# Editing a minibinder against NusA

The target is the probable transcription termination protein NusA from Candidatus Woesearchaeota archaeon.

Target sequence: MSKLKYDSDSMKLITLFESMTGAKVKDCITNEKIIFIIGENDMGKAIGKNGANIKRMENKLRKKVKLVEFSSDVLQFVKNIVYPAEILDVRQENEGIIIHAKDTHARAMLIGRERKNINHLSGIVRRHFDIKEIKVE

Starting binder: MDEAFEKVFNYIQDQADKAGFSNYDKKTLLQAFYKWAETKDSKYLDKAEKILSKSDDKEIIINLLDELREYFNQ

Here is the predicted structure of the unmutated complex.
């Protein structure tokens, strides 16, 4: 029984974003930027005309905001998180996920210095899905 | 929010998980509590009670209702 754990700051941000946009928000990850995981089919509401809702939220929070569309298909969810990174495919192997990067440069960017980017990606995905690890090849 | 709020927020979440609430119902329960703490509007207590009534776990529901009411009634 994998349960999503909210802290009160995340709940505040989710509530604020939903009230400003009308979009359903499943999750919020607060690091150097704020990432909202948007319910399926609500990305249009979340973005707003010409990105107006993103801009308003960034101005109010004084932080960069990234919007990621949730998917019940974990492979599609990974694709949504890493977009616009250059990948060839994403597949599941056993209880892990393999991202096939376009080339060596894309692979390095997906992993990041000291594995920063791949660990961040794994942290987001594991909040919603029961997987062991995410690797890049 | 103050230390008392944080303790009740985490208690609600932990008990909701033990009671088997979906992530969606837990989210809406926590939002109701947050909005109630922010506004003191009783409609958010009513919403929280409605969400809690979905569970068959009467002991957890009673404990959660008592904690919610105690927080705002001192």
């Amino acid at each position: 029984m994998s349960k999503l754990k909210y802290d009160s700051d995340s709940m505040k941000l989710i509530t604020l974003f939903e009230s400003m946009t009308g979009a359903k928000v499943k999750d919020c990850i607060t690091n150097e930027k704020i990432i909202f995981i948007i319910g399926e089919n609500d990305m249009g509401k979340a973005i707003g005309k010409n990105g107006a809702n993103i801009k308003r939220m960034e101005n109010k929070l004084r932080k960069k905001v990234k919007l990621v569309e949730f998917s019940s298909d974990v492979l599609q969810f990974v694709k949504n998180i890493v977009y616009p990174a250059e990948i060839l495919d994403v597949r599941q192997e056993n209880e892990g996920i393999i991202i096939h990067a376009k080339d060596t440069h894309a692979r390095a960017m997906l992993i990041g210095r000291e594995r920063k980017n791949i660990n961040h990606l794994s942290g987001i995905v594991r909040r919603h899905f029961d997987i062991k690890e995410i690797k890049v090849e | 929010m103050d230390e008392a709020f944080e303790k009740v927020f985490n208690y609600i979440q932990d008990q909701a998980d033990k009671a088997g609430f979906s992530n969606y119902d837990k989210k809406t329960l926590l939002q109701a509590f947050y909005k109630w703490a922010e506004t003191k509007d009783s409609k958010y207590l009513d919403k929280a009670e409605k969400i809690l009534s979905k569970s068959d776990d009467k002991e957890i529901i009673i404990n959660l209702l008592d904690e919610l009411r105690e927080y705002f009634n001192q």

All structures and binding changes here come from computer predictions, not lab measurements.

## F9H+Q13V+Q31T

Per the model, F9H+Q13V+Q31T probably lowers affinity sharply compared with the starting design, our first template. In that template, binder F9 rests against target Y6, D7, S8 and M11. Binder Q13 hydrogen-bonds to the backbone of target Y6, and binder Q31 to target T15 and E18. Smaller side chains may fall short of these partners, but the mutant cannot be placed reliably.

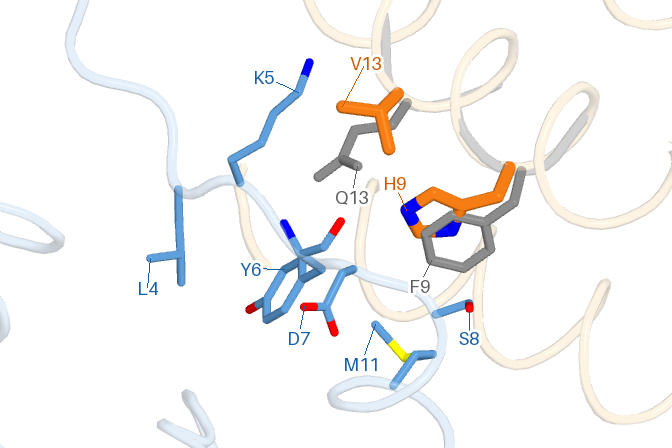
F9H+Q13V overlaid on the template's pose near target Y6 and M11, with old side chains gray, new ones orange and target residues blue. In every panel, a dashed line is a polar contact in that particular model; only those that persist from model to model count as bonds in the text.

## D17Y+Y24I+Q31H

It would seem that D17Y+Y24I+Q31H leaves predicted affinity far lower. The template's D17 lies against target K3, while its Y24 has no regular partner. Histidine at binder position 31 may be too rigid to reproduce glutamine's hydrogen bonds, though no dependable complex emerges to check this.

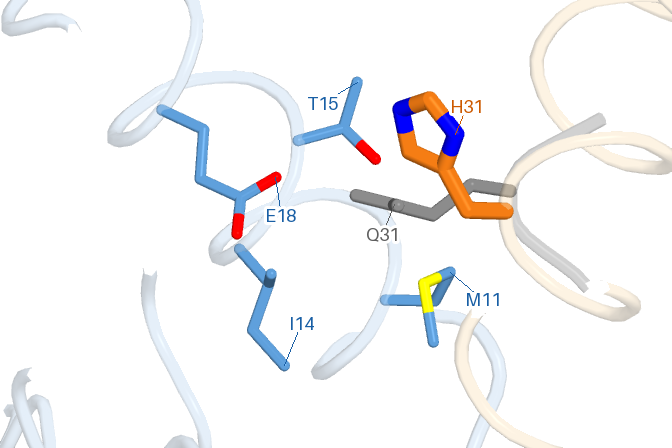
Q31H beside target M11, T15 and E18.

## F5I+Y24T+L30V

Introduce F5I+Y24T+L30V and what you get is a decline in modelled binding. Binder position 5 lets go of target S8, and the new T24 only grazes target K26. The shorter V30 keeps target M11 but loses target Y6, as do binder F9 and K26. Looser packing around that tyrosine may contribute.

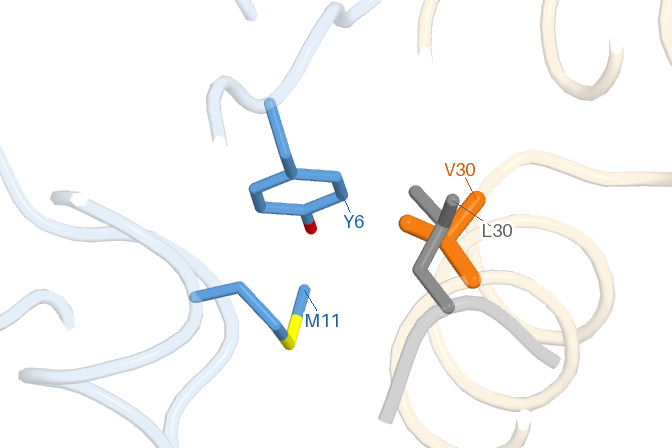
L30V beside target Y6 and M11.

## F5M+F9L+F21I

F5M+F9L+F21I is predicted to weaken binding greatly. Binder L9 touches only target S8, suggesting that leucine cannot cover the patch an aromatic ring spans. Meanwhile, binder position 5 loses target S8, and position 21 loses its backbone hydrogen bond to target K3, so the cost may be shared.

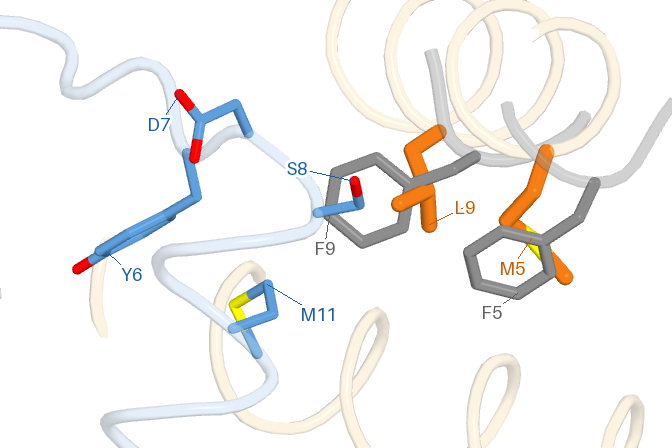
F5M+F9L near target Y6, S8 and M11.

## F21Y+S22D+K27M

In the F21Y+S22D+K27M mutant, computed binding is about as strong as in the template, which stays unchanged. The edited loop leaves target K3. Binder position 27 gives up a salt bridge to target E18 and a hydrogen bond to the backbone of target V25, but methionine adds packing against target I14 and K26, perhaps compensating.

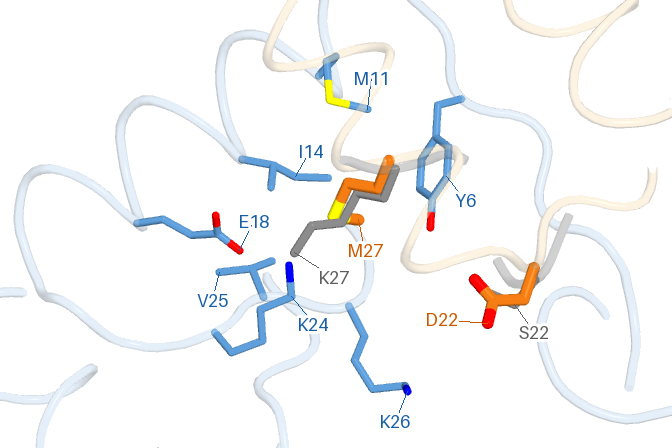
S22D+K27M with target I14, E18, V25 and K26.

## F9D+D14L+L30I

Per the model, F9D+D14L+L30I probably cuts affinity severely, and the binder's placement becomes uncertain. Aspartate puts a charge where the binder's ring covered target Y6 and M11, and leucine cannot keep binder D14's salt bridge to target K5. Either could be costly.

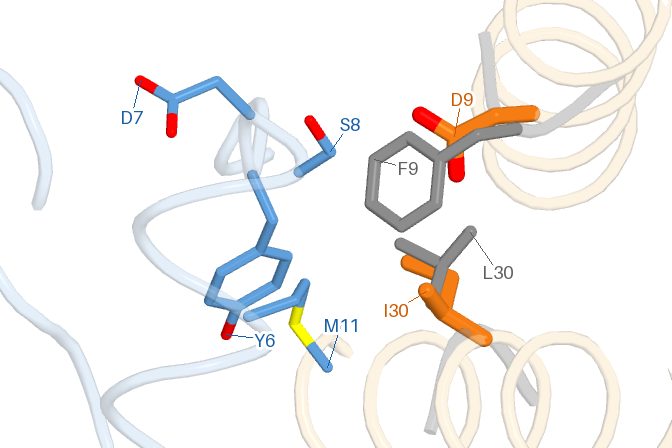
F9D+L30I near target Y6, D7 and M11.

## K7R+F9Y+K35L

It would seem that K7R+F9Y+K35L leaves predicted affinity higher, and this mutant becomes the template. Binder Y9 keeps the ring's packing and adds a hydrogen bond to the backbone of target Y6, a plausible source of the gain, although no mutant isolates it. Binder L35 rests on target T15 as lysine did, and binder R7 makes no lasting contact.

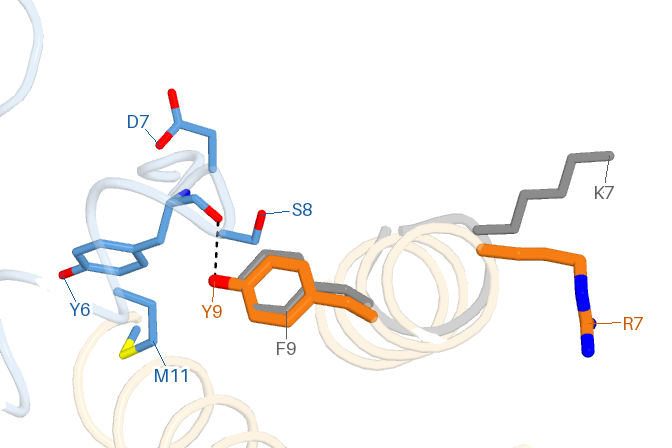
K7R+F9Y with target Y6, D7, S8 and M11.

## N23V+Y24H+W36F

Introduce N23V+Y24H+W36F and you get an improvement in modelled binding, so these edits join the template. Binder position 23 trades hydrogen bonds to the backbone of target S2 and L4 for packing against target Y6, whose ring may suit a nonpolar neighbor. Binder position 24 loses a contact with target K24, and position 36 stays off the interface. The contacts do not settle which edit helps.

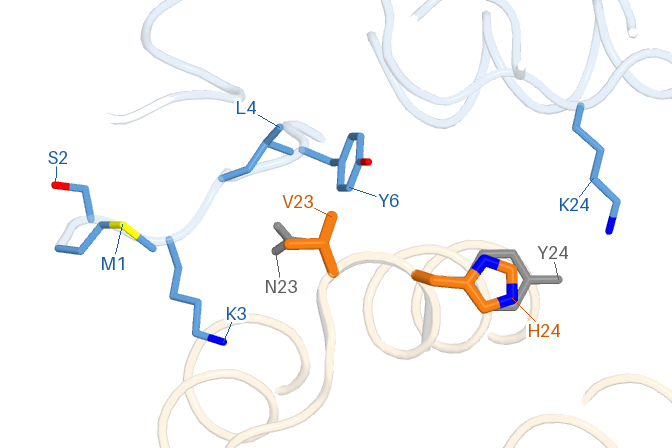
N23V+Y24H near target S2, L4, Y6 and K24.

## F21W+K27M+Y34E

F21W+K27M+Y34E weakens predicted binding drastically, leaving no trustworthy structure. Glutamate removes the binder ring that lay across target K12 and T15, and tryptophan adds bulk to the loop by target K3. K27M appeared earlier without a net loss, but with different companions and another template.

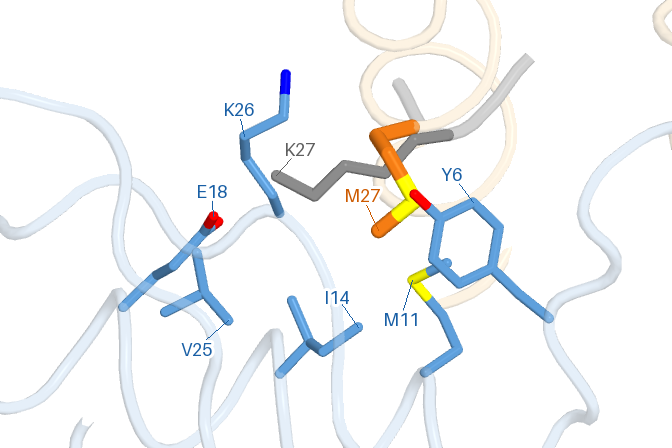
K27M overlaid on the template's pose near target Y6, E18 and V25.

## Q13T+K27A+L30E

In the Q13T+K27A+L30E mutant, binding is expected to be much weaker than in the template. All three original side chains press against target Y6. Shortening two and charging the third plausibly dismantles that cluster, though the new contacts are too uncertain to read.

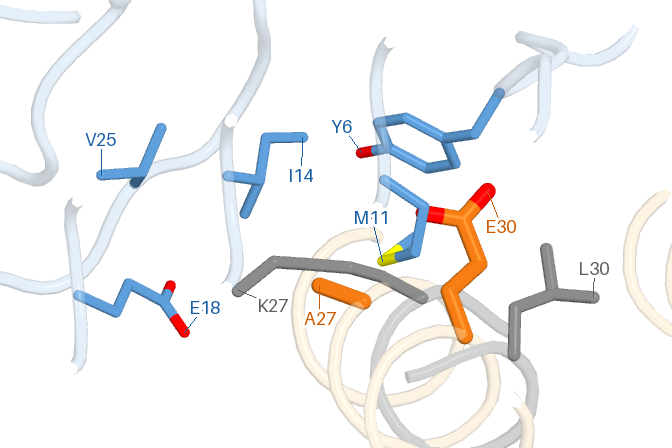
K27A+L30E overlaid on the template's pose near target Y6, M11 and E18.

## E6K+Y9W+K27H

Per the model, E6K+Y9W+K27H probably lowers affinity a great deal. Binder W9 retains tyrosine's contacts, but position 6 loses its hydrogen bond to target S8. Binder H27 gains packing and a hydrogen bond to target Y6 while dropping the links to target E18 and V25. The lost polar interactions may outweigh the additions.

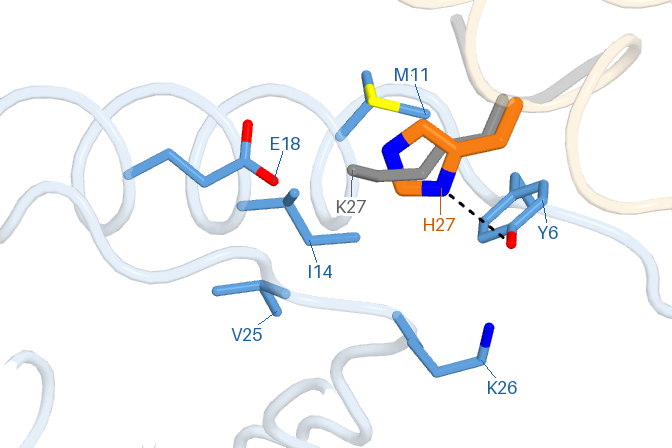
K27H among target Y6, I14, E18 and V25.

## Q13F+V23P+L30I

It would seem that Q13F+V23P+L30I leaves computed affinity far lower, with no clear binding arrangement. All three positions border target Y6. Phenylalanine cannot supply glutamine's side-chain hydrogen bond, proline may disturb the binder's second helix, and isoleucine branches differently from leucine.

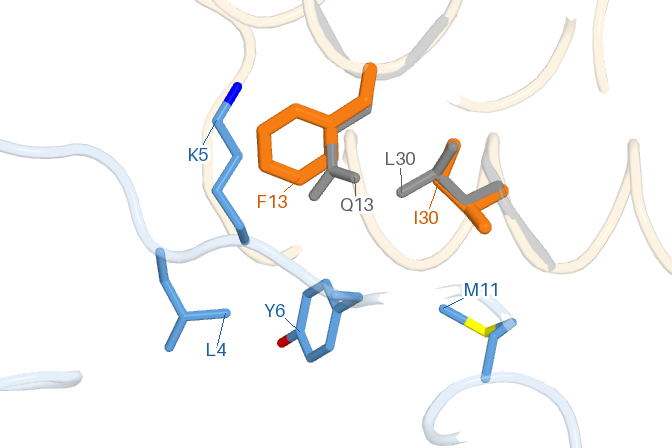
Q13F+L30I overlaid on the template's pose near target K5, Y6 and M11.

## D17E+K26I+K27M

Introduce D17E+K26I+K27M and the result is a steep decline in predicted binding. Binder E17 keeps a salt bridge to target K5 but leaves target K3. Binder I26 loses lysine's hydrogen bond to the backbone of target L4, and M27 again forfeits target E18 and V25. Losing both lysines may release too many anchors at once.

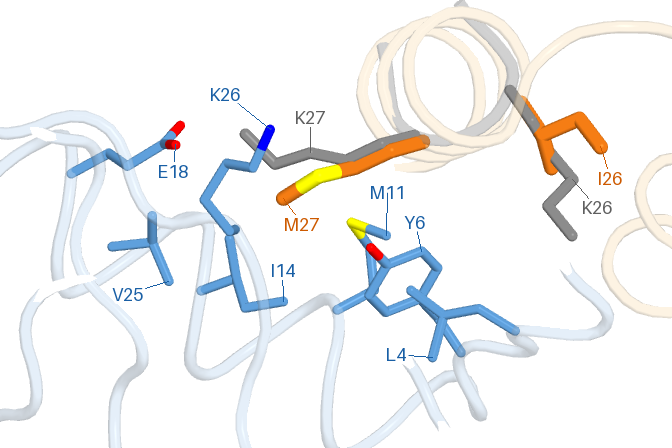
K26I+K27M near target L4, Y6, E18 and V25.

## M1L+D17N+K26E

M1L+D17N+K26E weakens modelled binding. The binder's neutral N17 cannot form the salt bridge to target K5, and its E26 no longer bonds to the backbone of target L4, probably because glutamate lacks lysine's hydrogen-bond donor. Binder Y9 and L30 also stop packing against target Y6, while binder L1 merely brushes target K12.

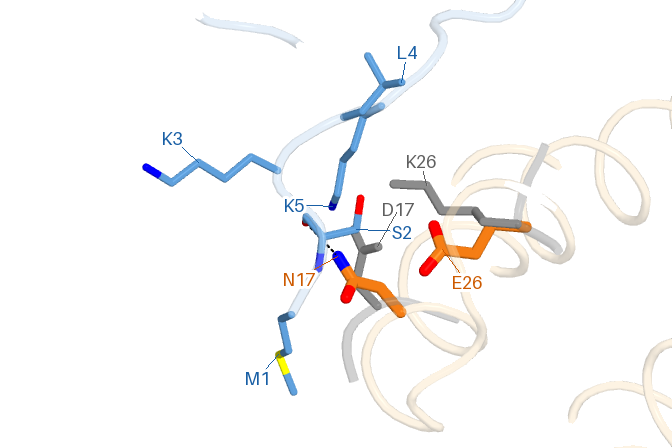
D17N+K26E beside target K3, L4 and K5.

## M1V+Y9F+Q13L

In the M1V+Y9F+Q13L mutant, predicted binding is far weaker than in the template, and the complex is poorly defined. Binder M1 had no stable contact to lose. The other two edits roughly preserve size but remove the groups that hydrogen-bond to the backbone of target Y6, hinting that packing alone is insufficient here.

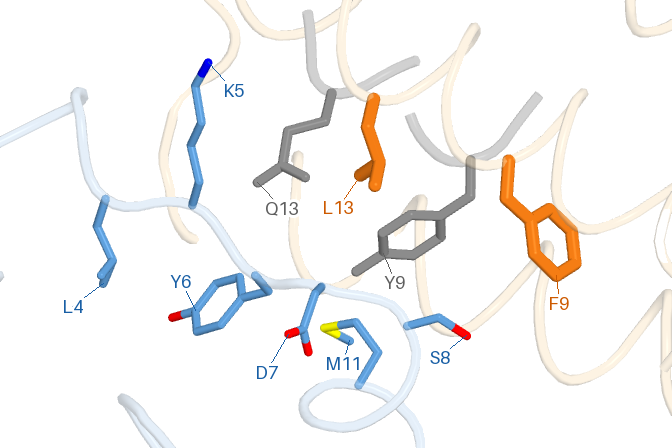
Y9F+Q13L beside target K5, Y6 and D7.

## Y9N+Q31L+Y34K

Per the model, Y9N+Q31L+Y34K probably reduces affinity heavily. With no reliable structure, the explanation rests on what is removed: two aromatic rings that cover target residues including M11 and K12, and the amide that bonds to target T15 and E18.

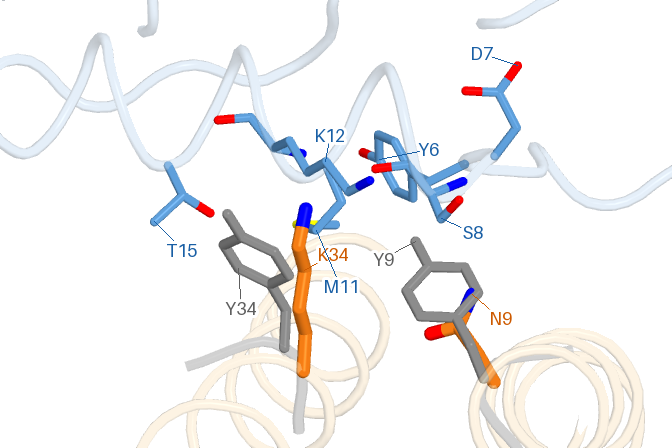
Y9N+Y34K overlaid on the template's pose near target Y6, M11, K12 and T15.

## The final design: K7R+F9Y+N23V+Y24H+K35L+W36F

The best design combines K7R+F9Y+K35L with N23V+Y24H+W36F. It is predicted to bind far better than the starting design, with a confidently modelled interface.

Final binder: MDEAFERVYNYIQDQADKAGFSVHDKKTLLQAFYLFAETKDSKYLDKAEKILSKSDDKEIIINLLDELREYFNQ

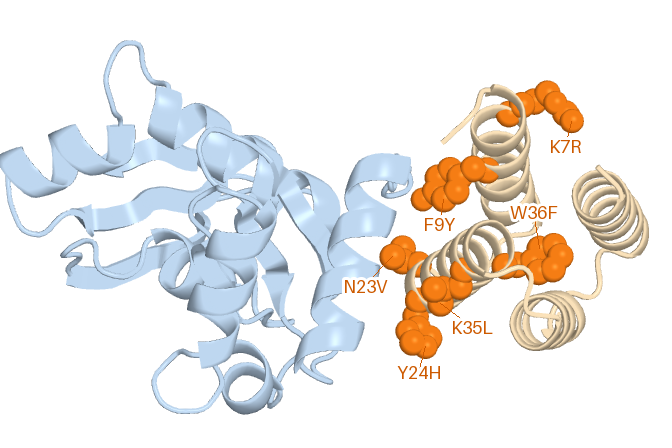
The final complex, with the target pale blue, the binder pale orange and side chains that differ from the start as orange spheres.

## What NusA wants from a binder

The predictions favor a binder that surrounds target Y6 and hydrogen-bonds to the backbone of its loop. That means tyrosine at binder position 9 and glutamine at 13, which both pack and bond, nonpolar V23 and L30 against the target tyrosine, and lysine at 26 reaching the backbone of target L4. Acidic binder residues at 14 and 17 pair with target K5.

Along the target's helix, the favored binder offers E6 to target S8, Q31 to target T15 and E18, and aromatic Y34 to target K12 and T15. Binder K27 pairs with target E18, although methionine is tolerated there in one combination.

Because edits come in groups, single-position lessons remain inferences. Still, the predictions argue against small side chains at binder position 9, replacing Q13, L30, Q31 or Y34, and removing the hydrogen-bond donor at 26.